The binder covered a surface of a DUF1801 domain-containing protein from Actinomycetota where several strands and their adjoining loops expose aromatic, polar and charged side chains, with a helix along one edge. All structures and binding effects described here were predicted by computation, and none was measured in a laboratory.

Target sequence: MRVDASTIPEYFEAAGDRESDLREIDRIITQAAPDLKRQLFVGPSITMIGYGEMTWERPSGSGVWPLLGVALQKHYFAVYVAATRDGVMLAEHYSDRLGKTNNGKSCIRFRRVSDIDETEFANAVTDAVAWAEVQEERFGRNCAVPLLDGTGTE

Starting sequence of the 72-residue minibinder: QIVSEGAKILFDVLLEQAKKRARSEMEFNMLVVMAHSYSFLFNDLELEPTEENIEKFKKMFLDQYRKMRGLQ

Structure prediction before any mutation:
């Protein structure tokens, strides 16, 4: 969802009566992955709290996308996970393990933070970091070489 | 229902674009996240899944992908 916020404090304020849940989701992520750079991501389709930076091309521009994202949606939260385990996107991999969630390929959707299994959610965050660390560097550091041949995703 | 049929149609269109265009696992994973975000925006705007609306959102998605590649 696009949200009228330009800073993380403004994004928390925009959550209204869901602010305490949003802060708890943020706490779980930052405790499980304390080294991920946290910043507000403002894009054409979404405004969200982003964790980590992924870059894949460096010659003339910067492609930057968060490893993890936490988004306010109209009636629920969406957590985006841009990582894979064993050929399956992590949101799909965890779809039966996170409690009362509705998962897409790369999103985890729930109404309340109390709907999710906190331990399994933290495990998904840790798995995302582990996936990322075997890729070319991208957690606030340069991705050195773009993967151009379709085999560079190992 | 959390996601309309129109948003599901759009997601499937964008997912096919991700499969066709991604040059790496990292690009594919990012494009799938983007596809979700555009499908949810489409849903929030309560748009009808007309060919015009689907094509407009497909163009927005592909334009963002091109920008993220450094407009190459």
């Amino acid at each position: 969802m696009r949200v009228d916020a330009s800073t993380i404090p403004e994004y928390f304020e925009a959550a209204g009566d869901r602010e305490s849940d949003l802060r708890e989701i943020d706490r779980i992520i930052t405790q499980a992955a304390p080294d991920l750079k946290r910043q507000l991501f403002v894009g054409p389709s979404i405004t969200m709290i982003g964790y980590g930076e992924m870059t894949w091309e460096r010659p003339s521009g910067s492609g930057v996308w968060p490893l993890l994202g936490v988004a306010l949606q109209k009636h629920y939260f969406a957590v985006y996970v841009a990582a894979t385990r064993d050929g399956v996107m992590l949101a799909e991999h965890y779809s039966d393990r996170l409690g009362k969630t509705n998962n897409g390929k790369s999103c985890i959707r729930f109404r309340r933070v109390s709907d999710i299994d906190e331990t399994e959610f933290a495990n998904a965050v840790t798995d995302a970091v582990a996936w990322a660390e075997v890729q070319e560097e991208r957690f606030g550091r340069n991705c050195a070489v773009p993967l151009l041949d379709g085999t560079g995703t190992e | 229902q959390i996601v309309s049929e129109g948003a599901k149609i759009l997601f499937d269109v964008l997912l096919e674009q991700a499969k066709k265009r991604a040059r790496s696992e990292m690009e594919f994973n990012m494009l799938v996240v983007m596809a979700h975000s555009y499908s949810f925006l489409f849903n929030d705007l309560e748009l009808e899944p007309t060919e015009e609306n689907i094509e407009k959102f497909k163009k927005m998605f592909l334009d963002q992908y091109r920008k993220m590649r450094g407009l190459q």

In the starting model, the binder's second helix made most of the interface. Its M26, M30, V33 and M34 lay among target residues M54, W56, W65, Y80, A82 and W131, and farther along its H36 and F40 met target Y80 and C107. The first and third helices added contacts on the flanks. Each variant was made from the best design so far and compared with it.

When H36→D was introduced into the starting design, predicted binding improved. In the middle of the second helix, the histidine had rested against target Y80, G104, S106 and C107 and hydrogen-bonded to the backbone of K105 and S106. Aspartate kept Y80, C107 and the S106 backbone bond and added a bond to the S106 side chain. Elsewhere, binder F11 reached target K105 and binder F40 reached target Y76, while binder V33 lost its bond to S106. A short carboxylate may suit this loop by accepting hydrogen bonds from both backbone and hydroxyl. The mutation was carried forward.

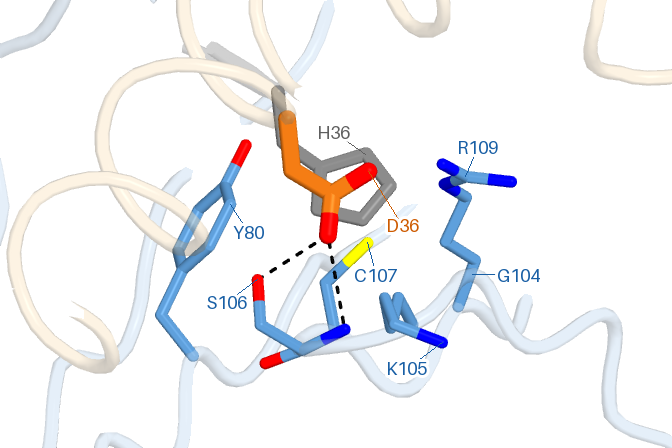
H36→D, with the old side chain in gray, the new one in orange, and target residues including Y80, S106 and C107 in blue. These views use one predicted model apiece and draw its polar contacts as dashes; the discussion ignores those that don't recur across predictions.

Predicted binding strength for the E16→S variant seemed level with that of the best design so far. Neither side chain at this first-helix position held a steady contact with the target, which probably explains the indifference. A contact between binder M26 and target F139 lapsed without evident cost, and E16 was retained.

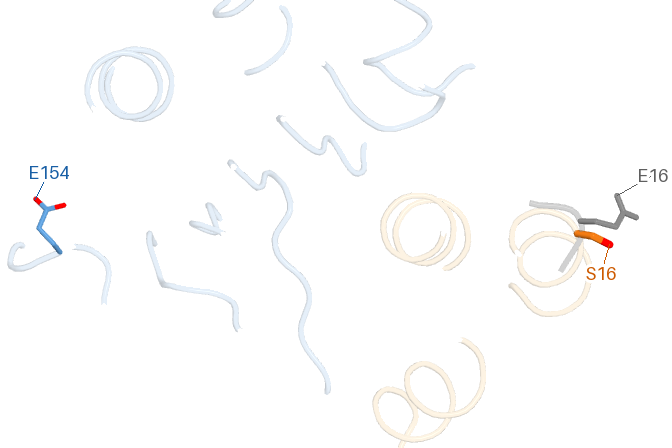
E16→S on the binder, shown with target E154.

In terms of modelled binding, K19→E was neither a gain nor a loss. This first-helix residue had no lasting target partner with either charge. Binder D36 drew away from target C107, and binder F40 from target Y76, but neither shift registered in the outcome. The mutation was set aside.

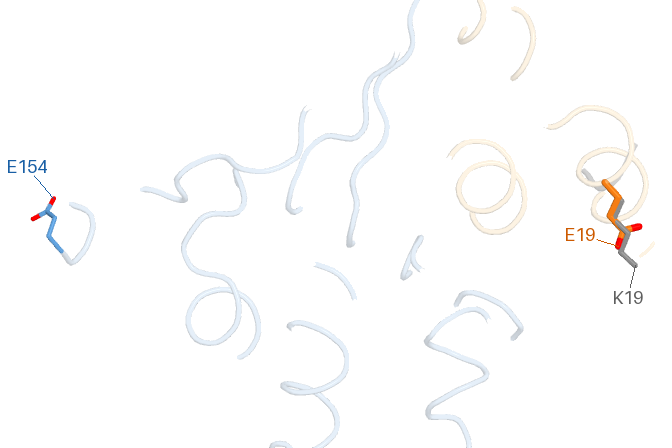
K19→E on the binder, shown with target E154.

Upon M26→R, the complex was predicted to form more readily. Near the start of the second helix, methionine had lain against target M54, W131 and F139. Arginine kept M54 and W131, hydrogen-bonded to the backbone of target T55 and formed a salt bridge with target E57. Binder S24 and E27 also gained hydrogen bonds to E57. Arginine's long stem apparently replaced much of the methionine's packing while its charged tip engaged the adjacent loop. This variant became the best design so far.

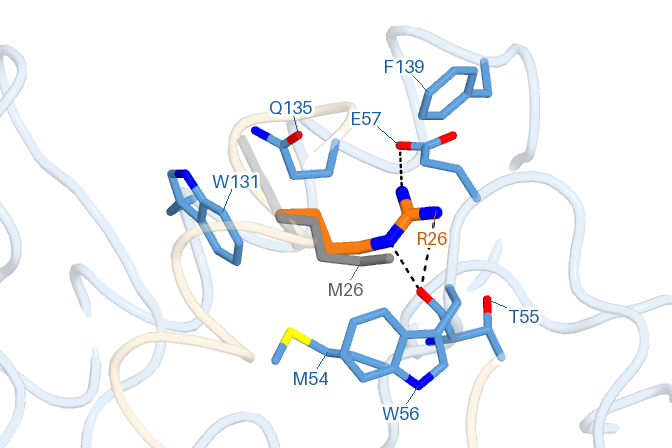
M26→R among target residues M54, T55, E57, W131 and F139.

When L15→Y was introduced, computed binding was left essentially unchanged. From the first helix, both leucine and tyrosine leaned on target K105, but with tyrosine present binder V32 lost its own contact with that lysine. The larger ring found no additional partner, and leucine stayed.

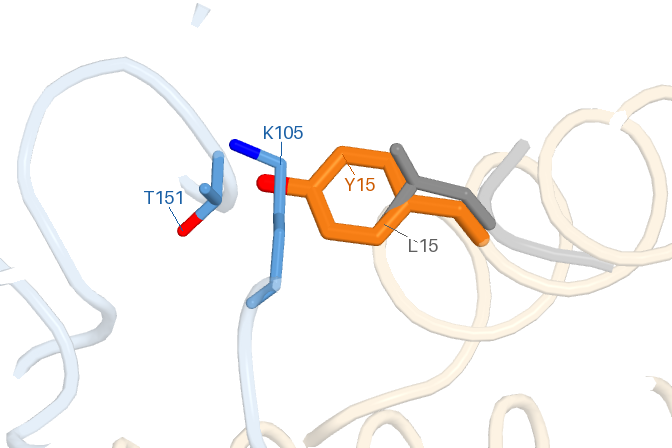
L15→Y with target K105 and T151.

Binding of the R26→E variant was predicted to be weaker than that of the best design so far. Glutamate kept only target W131, giving up M54, the T55 backbone bond and the E57 salt bridge. Binder R23 and S24 also let go of E57. An acid probably repelled the target glutamate that arginine had attracted, consistent with the order of preference here: positive, then neutral, then negative. R26 was kept.

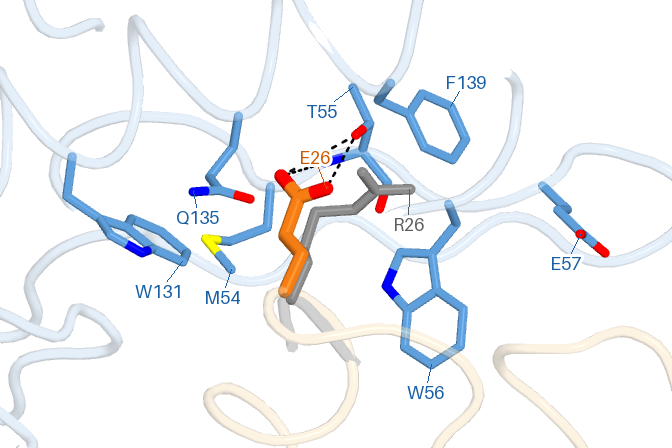
R26→E among target residues M54, T55, E57 and W131.

For predicted binding, F28→Y was neither an advance nor a setback. Phenylalanine in the second helix had pressed against target K105, whereas tyrosine only grazed it, and a backbone hydrogen bond appeared between binder M68 and target G63. These changes were either minor or offsetting, and the mutation was not adopted.

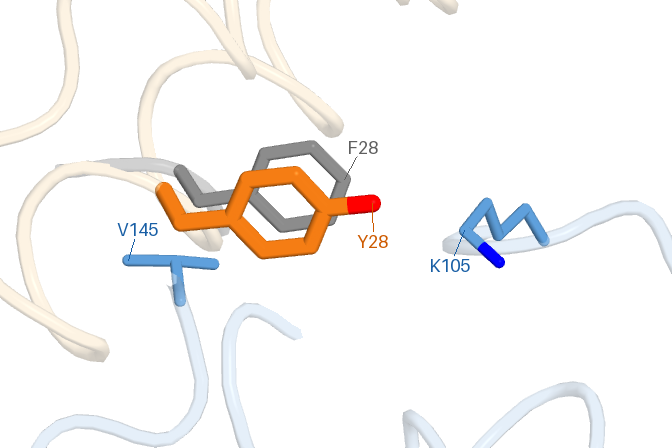
F28→Y with target K105 and V145.

Upon E46→D, the modelled complex formed as readily as before. In the loop after the second helix, glutamate had made a salt bridge with target K74, which the shorter aspartate did not maintain. That ion pair seemed to contribute little, as is common for salt bridges open to solvent. E46 remained in place.

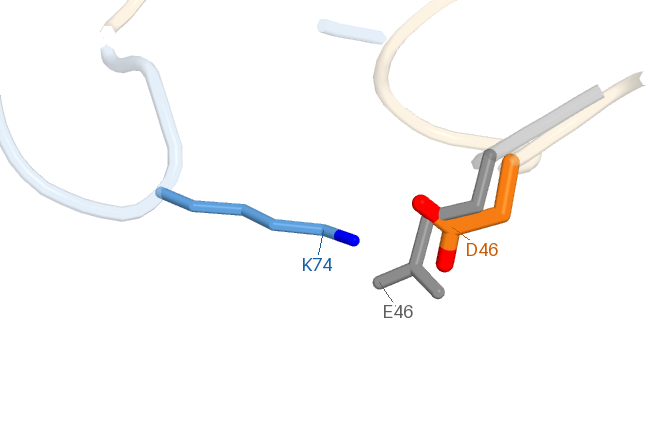
E46→D beside target K74.

Introducing K67→E into the best design so far left expected binding about the same. The third-helix lysine had only brushed target G61 and S62, so there was little to lose when glutamate made no steady contact. A new hydrogen bond from the backbone of binder D44 to target K74 brought no net benefit, and the variant was dropped.

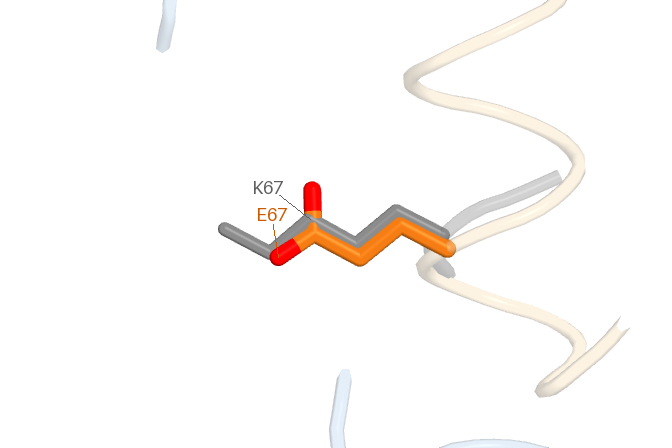
K67→E on the binder, with no target residue near enough to be drawn.

Computed binding strength for the D44→G variant matched that of the best design so far. At the end of the second helix, aspartate had made only glancing contact with target M1, Q73 and K74, and glycine made none that persisted. The side chain appeared dispensable in this background, but its removal gained nothing and D44 was retained.

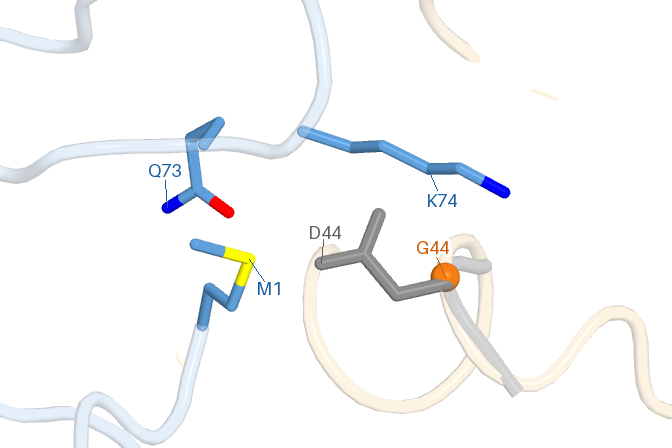
D44→G with target M1, Q73 and K74.

In terms of predicted binding, F11→M was neutral. The first-helix phenylalanine had rested on target K105, and methionine lost that contact without finding another. Together with the results at binder positions 15 and 28, this suggested that none of the packing contacts lost around K105 was decisive alone. The design kept F11.

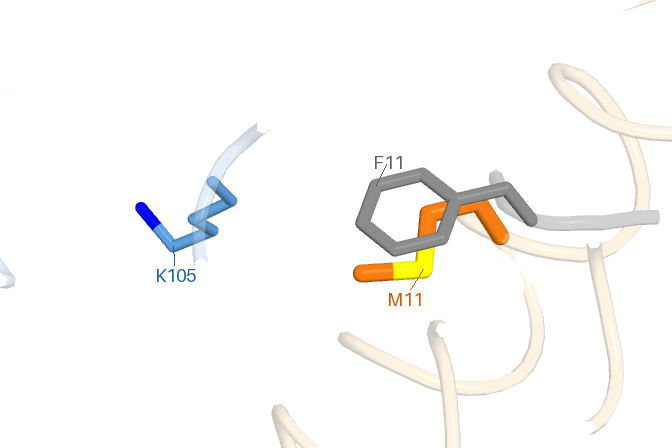
F11→M beside target K105.

Upon R69→E, the complex was predicted to form less readily. In the third helix, arginine had lain against target W56, with its backbone bonded to target S60 and G61. Glutamate kept W56 and S60, lost G61 and formed a salt bridge with target R58, as did binder E27. However, R58 now sat close to the like-charged binder R23, and both R23 and binder S24 lost their hold on target E57. The new ion pairs may have come at the price of a better arrangement of this target loop. R69 was kept.

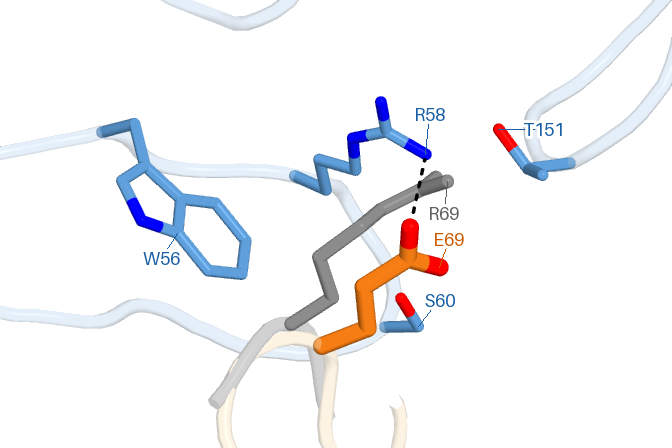
R69→E with target W56, R58 and S60.

When V3→I was introduced, modelled binding was essentially unaltered. In the binder's N-terminal loop, valine had just skimmed target R109, and the longer isoleucine settled against it. A little extra packing from a probably mobile chain end seemed too small to matter, and the mutation was not carried forward.

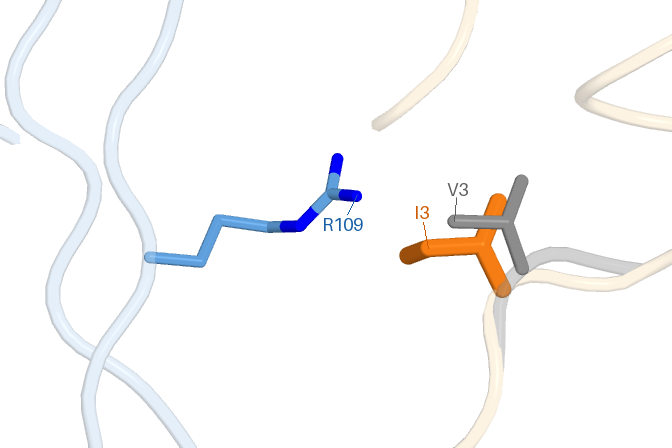
V3→I beside target R109.

Predicted binding strength for the Q64→V variant was lower than for the best design so far. Both residues contacted target P44 from the third helix, so the local contact did not explain the loss. Farther along, binder M68 lost target G63 and binder R69 lost target W56, although binder I2 gained target R109 and binder S37 gained target Y80. Valine, a β-branched residue poorly suited to helices, may have disturbed the seating of the third helix. Glutamine stayed.

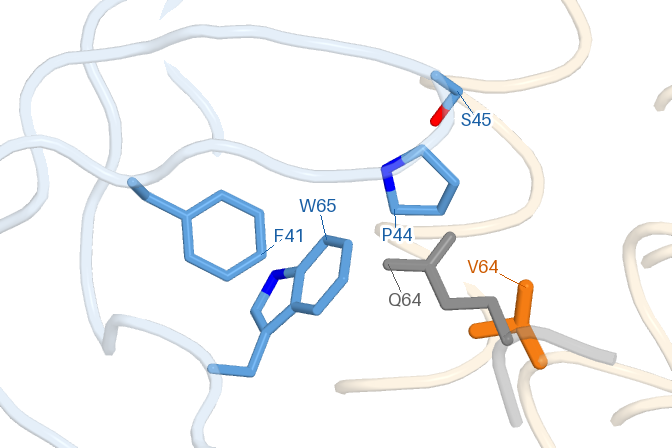
Q64→V with target F41, P44, S45 and W65.

In terms of computed binding, F40→D was an improvement over the best design so far. Late in the second helix, phenylalanine had covered target Y80, C107 and R109. Aspartate instead lay against target Q73 and Y76, hydrogen-bonded to Y76 and Y80, and formed a salt bridge with R109. That arginine also gained a salt bridge with binder D36 and a contact with binder I2, and the backbone of binder V32 bonded to target S106. Despite its aromatic rings, the site offered hydroxyls and a positive charge, which a carboxylate could probably satisfy better than a phenyl ring. The mutation was carried forward.

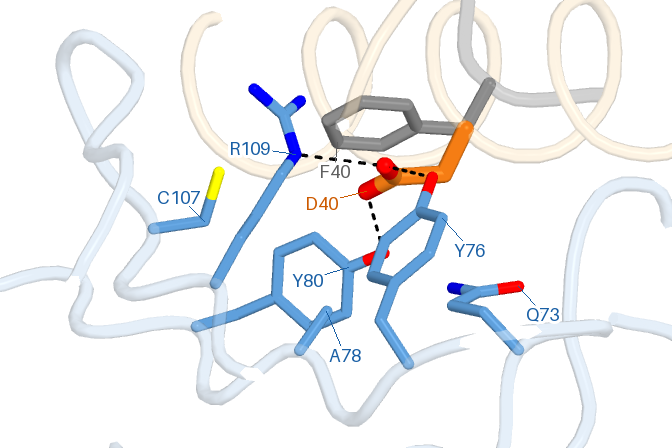
F40→D among target residues Q73, Y76, Y80 and R109.

Upon E25→D, the complex was expected to form about as readily. At the start of the second helix, glutamate had hydrogen-bonded to target T84 and touched target W131. Aspartate held neither, while binder N29 lost its bond to T84 and binder F28 its contact with target K105. The contacts did not explain why these losses were tolerated. E25 was retained.

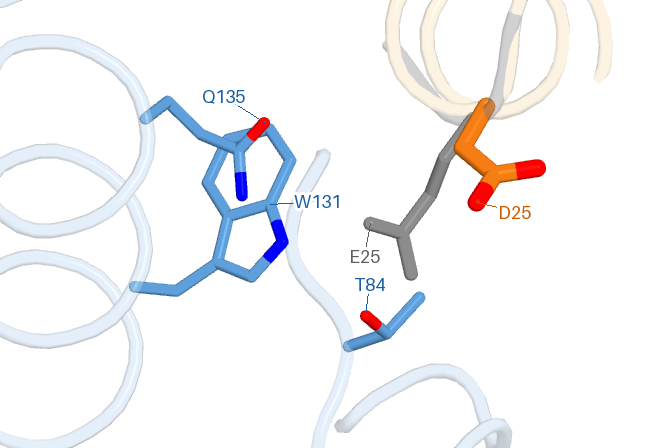
E25→D with target T84, W131 and Q135.

When Q64→Y was introduced, predicted binding stayed much as it was. Tyrosine kept target P44 and reached target W65, and binder Y38 also met P44. In exchange, binder M68 lost W65 and binder E27 lost its packing against target E57. Unlike valine, the large ring was tolerated, but it seemed merely to redistribute contacts, and it was not adopted.

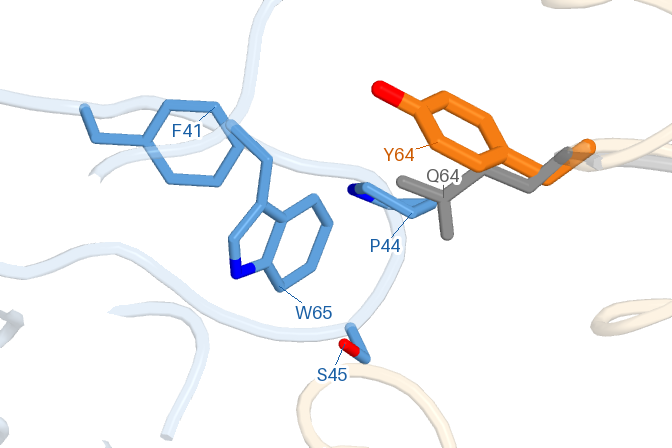
Q64→Y with target F41, P44, S45 and W65.

Modelled binding strength for the D36→E variant seemed level with that of the best design so far. Glutamate preserved the contacts with target Y80 and C107, the S106 backbone bond and the R109 salt bridge. It traded the bond to the S106 side chain for packing on that serine and a bond to the backbone of target K105. In this background, having a carboxylate appeared to matter more than its exact reach or the bond to the hydroxyl. D36 remained.

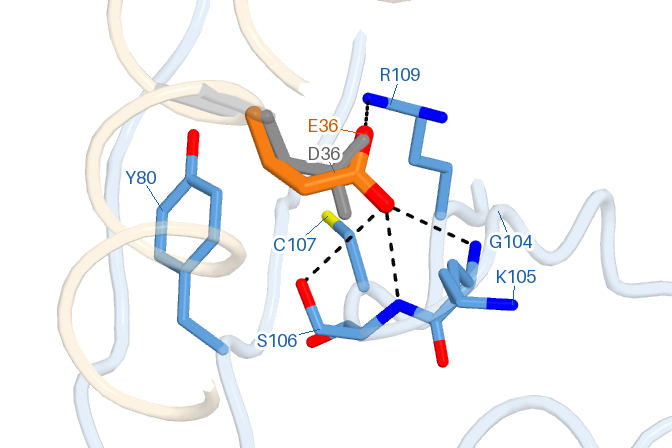
D36→E among target residues Y80, K105, S106, C107 and R109.

The best design overall was H36→D + M26→R + F40→D. It was predicted to bind far better than the starting design, and its interface was modelled with confidence.

Final sequence: QIVSEGAKILFDVLLEQAKKRARSEREFNMLVVMADSYSDLFNDLELEPTEENIEKFKKMFLDQYRKMRGLQ

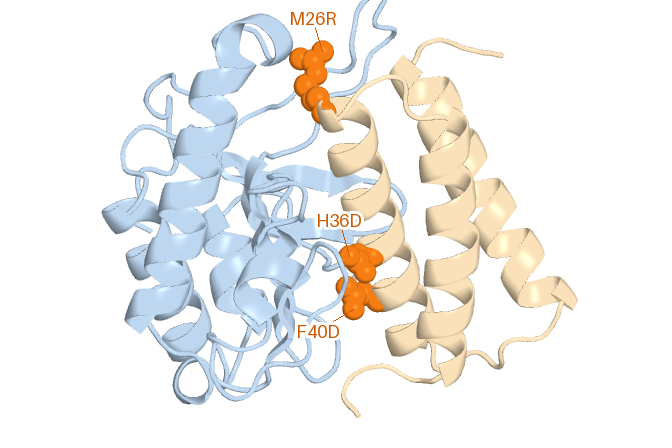
The whole final complex, with the target in pale blue, the binder in pale orange, and the side chains from H36→D + M26→R + F40→D as orange spheres.

Taken together, the predictions favored a central binder helix with a hydrophobic middle and charges matched to the target on either side. Binder positions 36 and 40 did best with acids facing target Y76, Y80, S106 and R109: aspartate or glutamate at 36, and aspartate at 40. Position 26 did best with arginine. In the final model, that arginine kept its bond to the target T55 backbone but lay against target R138 and F139 without the E57 salt bridge, so its value may not rest on that pair alone.

Between these sites, binder M30, V33 and M34 covered the aromatic patch of target W56, W65 and Y80, supported by binder M68 and by hydrogen bonds from binder N29 and S37. These positions were not varied, so their importance was inferred from contacts only. In the third helix, the predictions preferred arginine at 69 and accepted glutamine or tyrosine at 64.

The predictions disfavored glutamate at binder positions 26 and 69, near the target loop bearing E57, even where it made a new salt bridge, and they disfavored valine at 64. Mutations in the first helix, around target K105 or at loosely engaged edges made little difference to expected binding. The gains came where a residue already in the interface was given a side chain that complemented the target's nearby charges and hydrogen-bonding groups.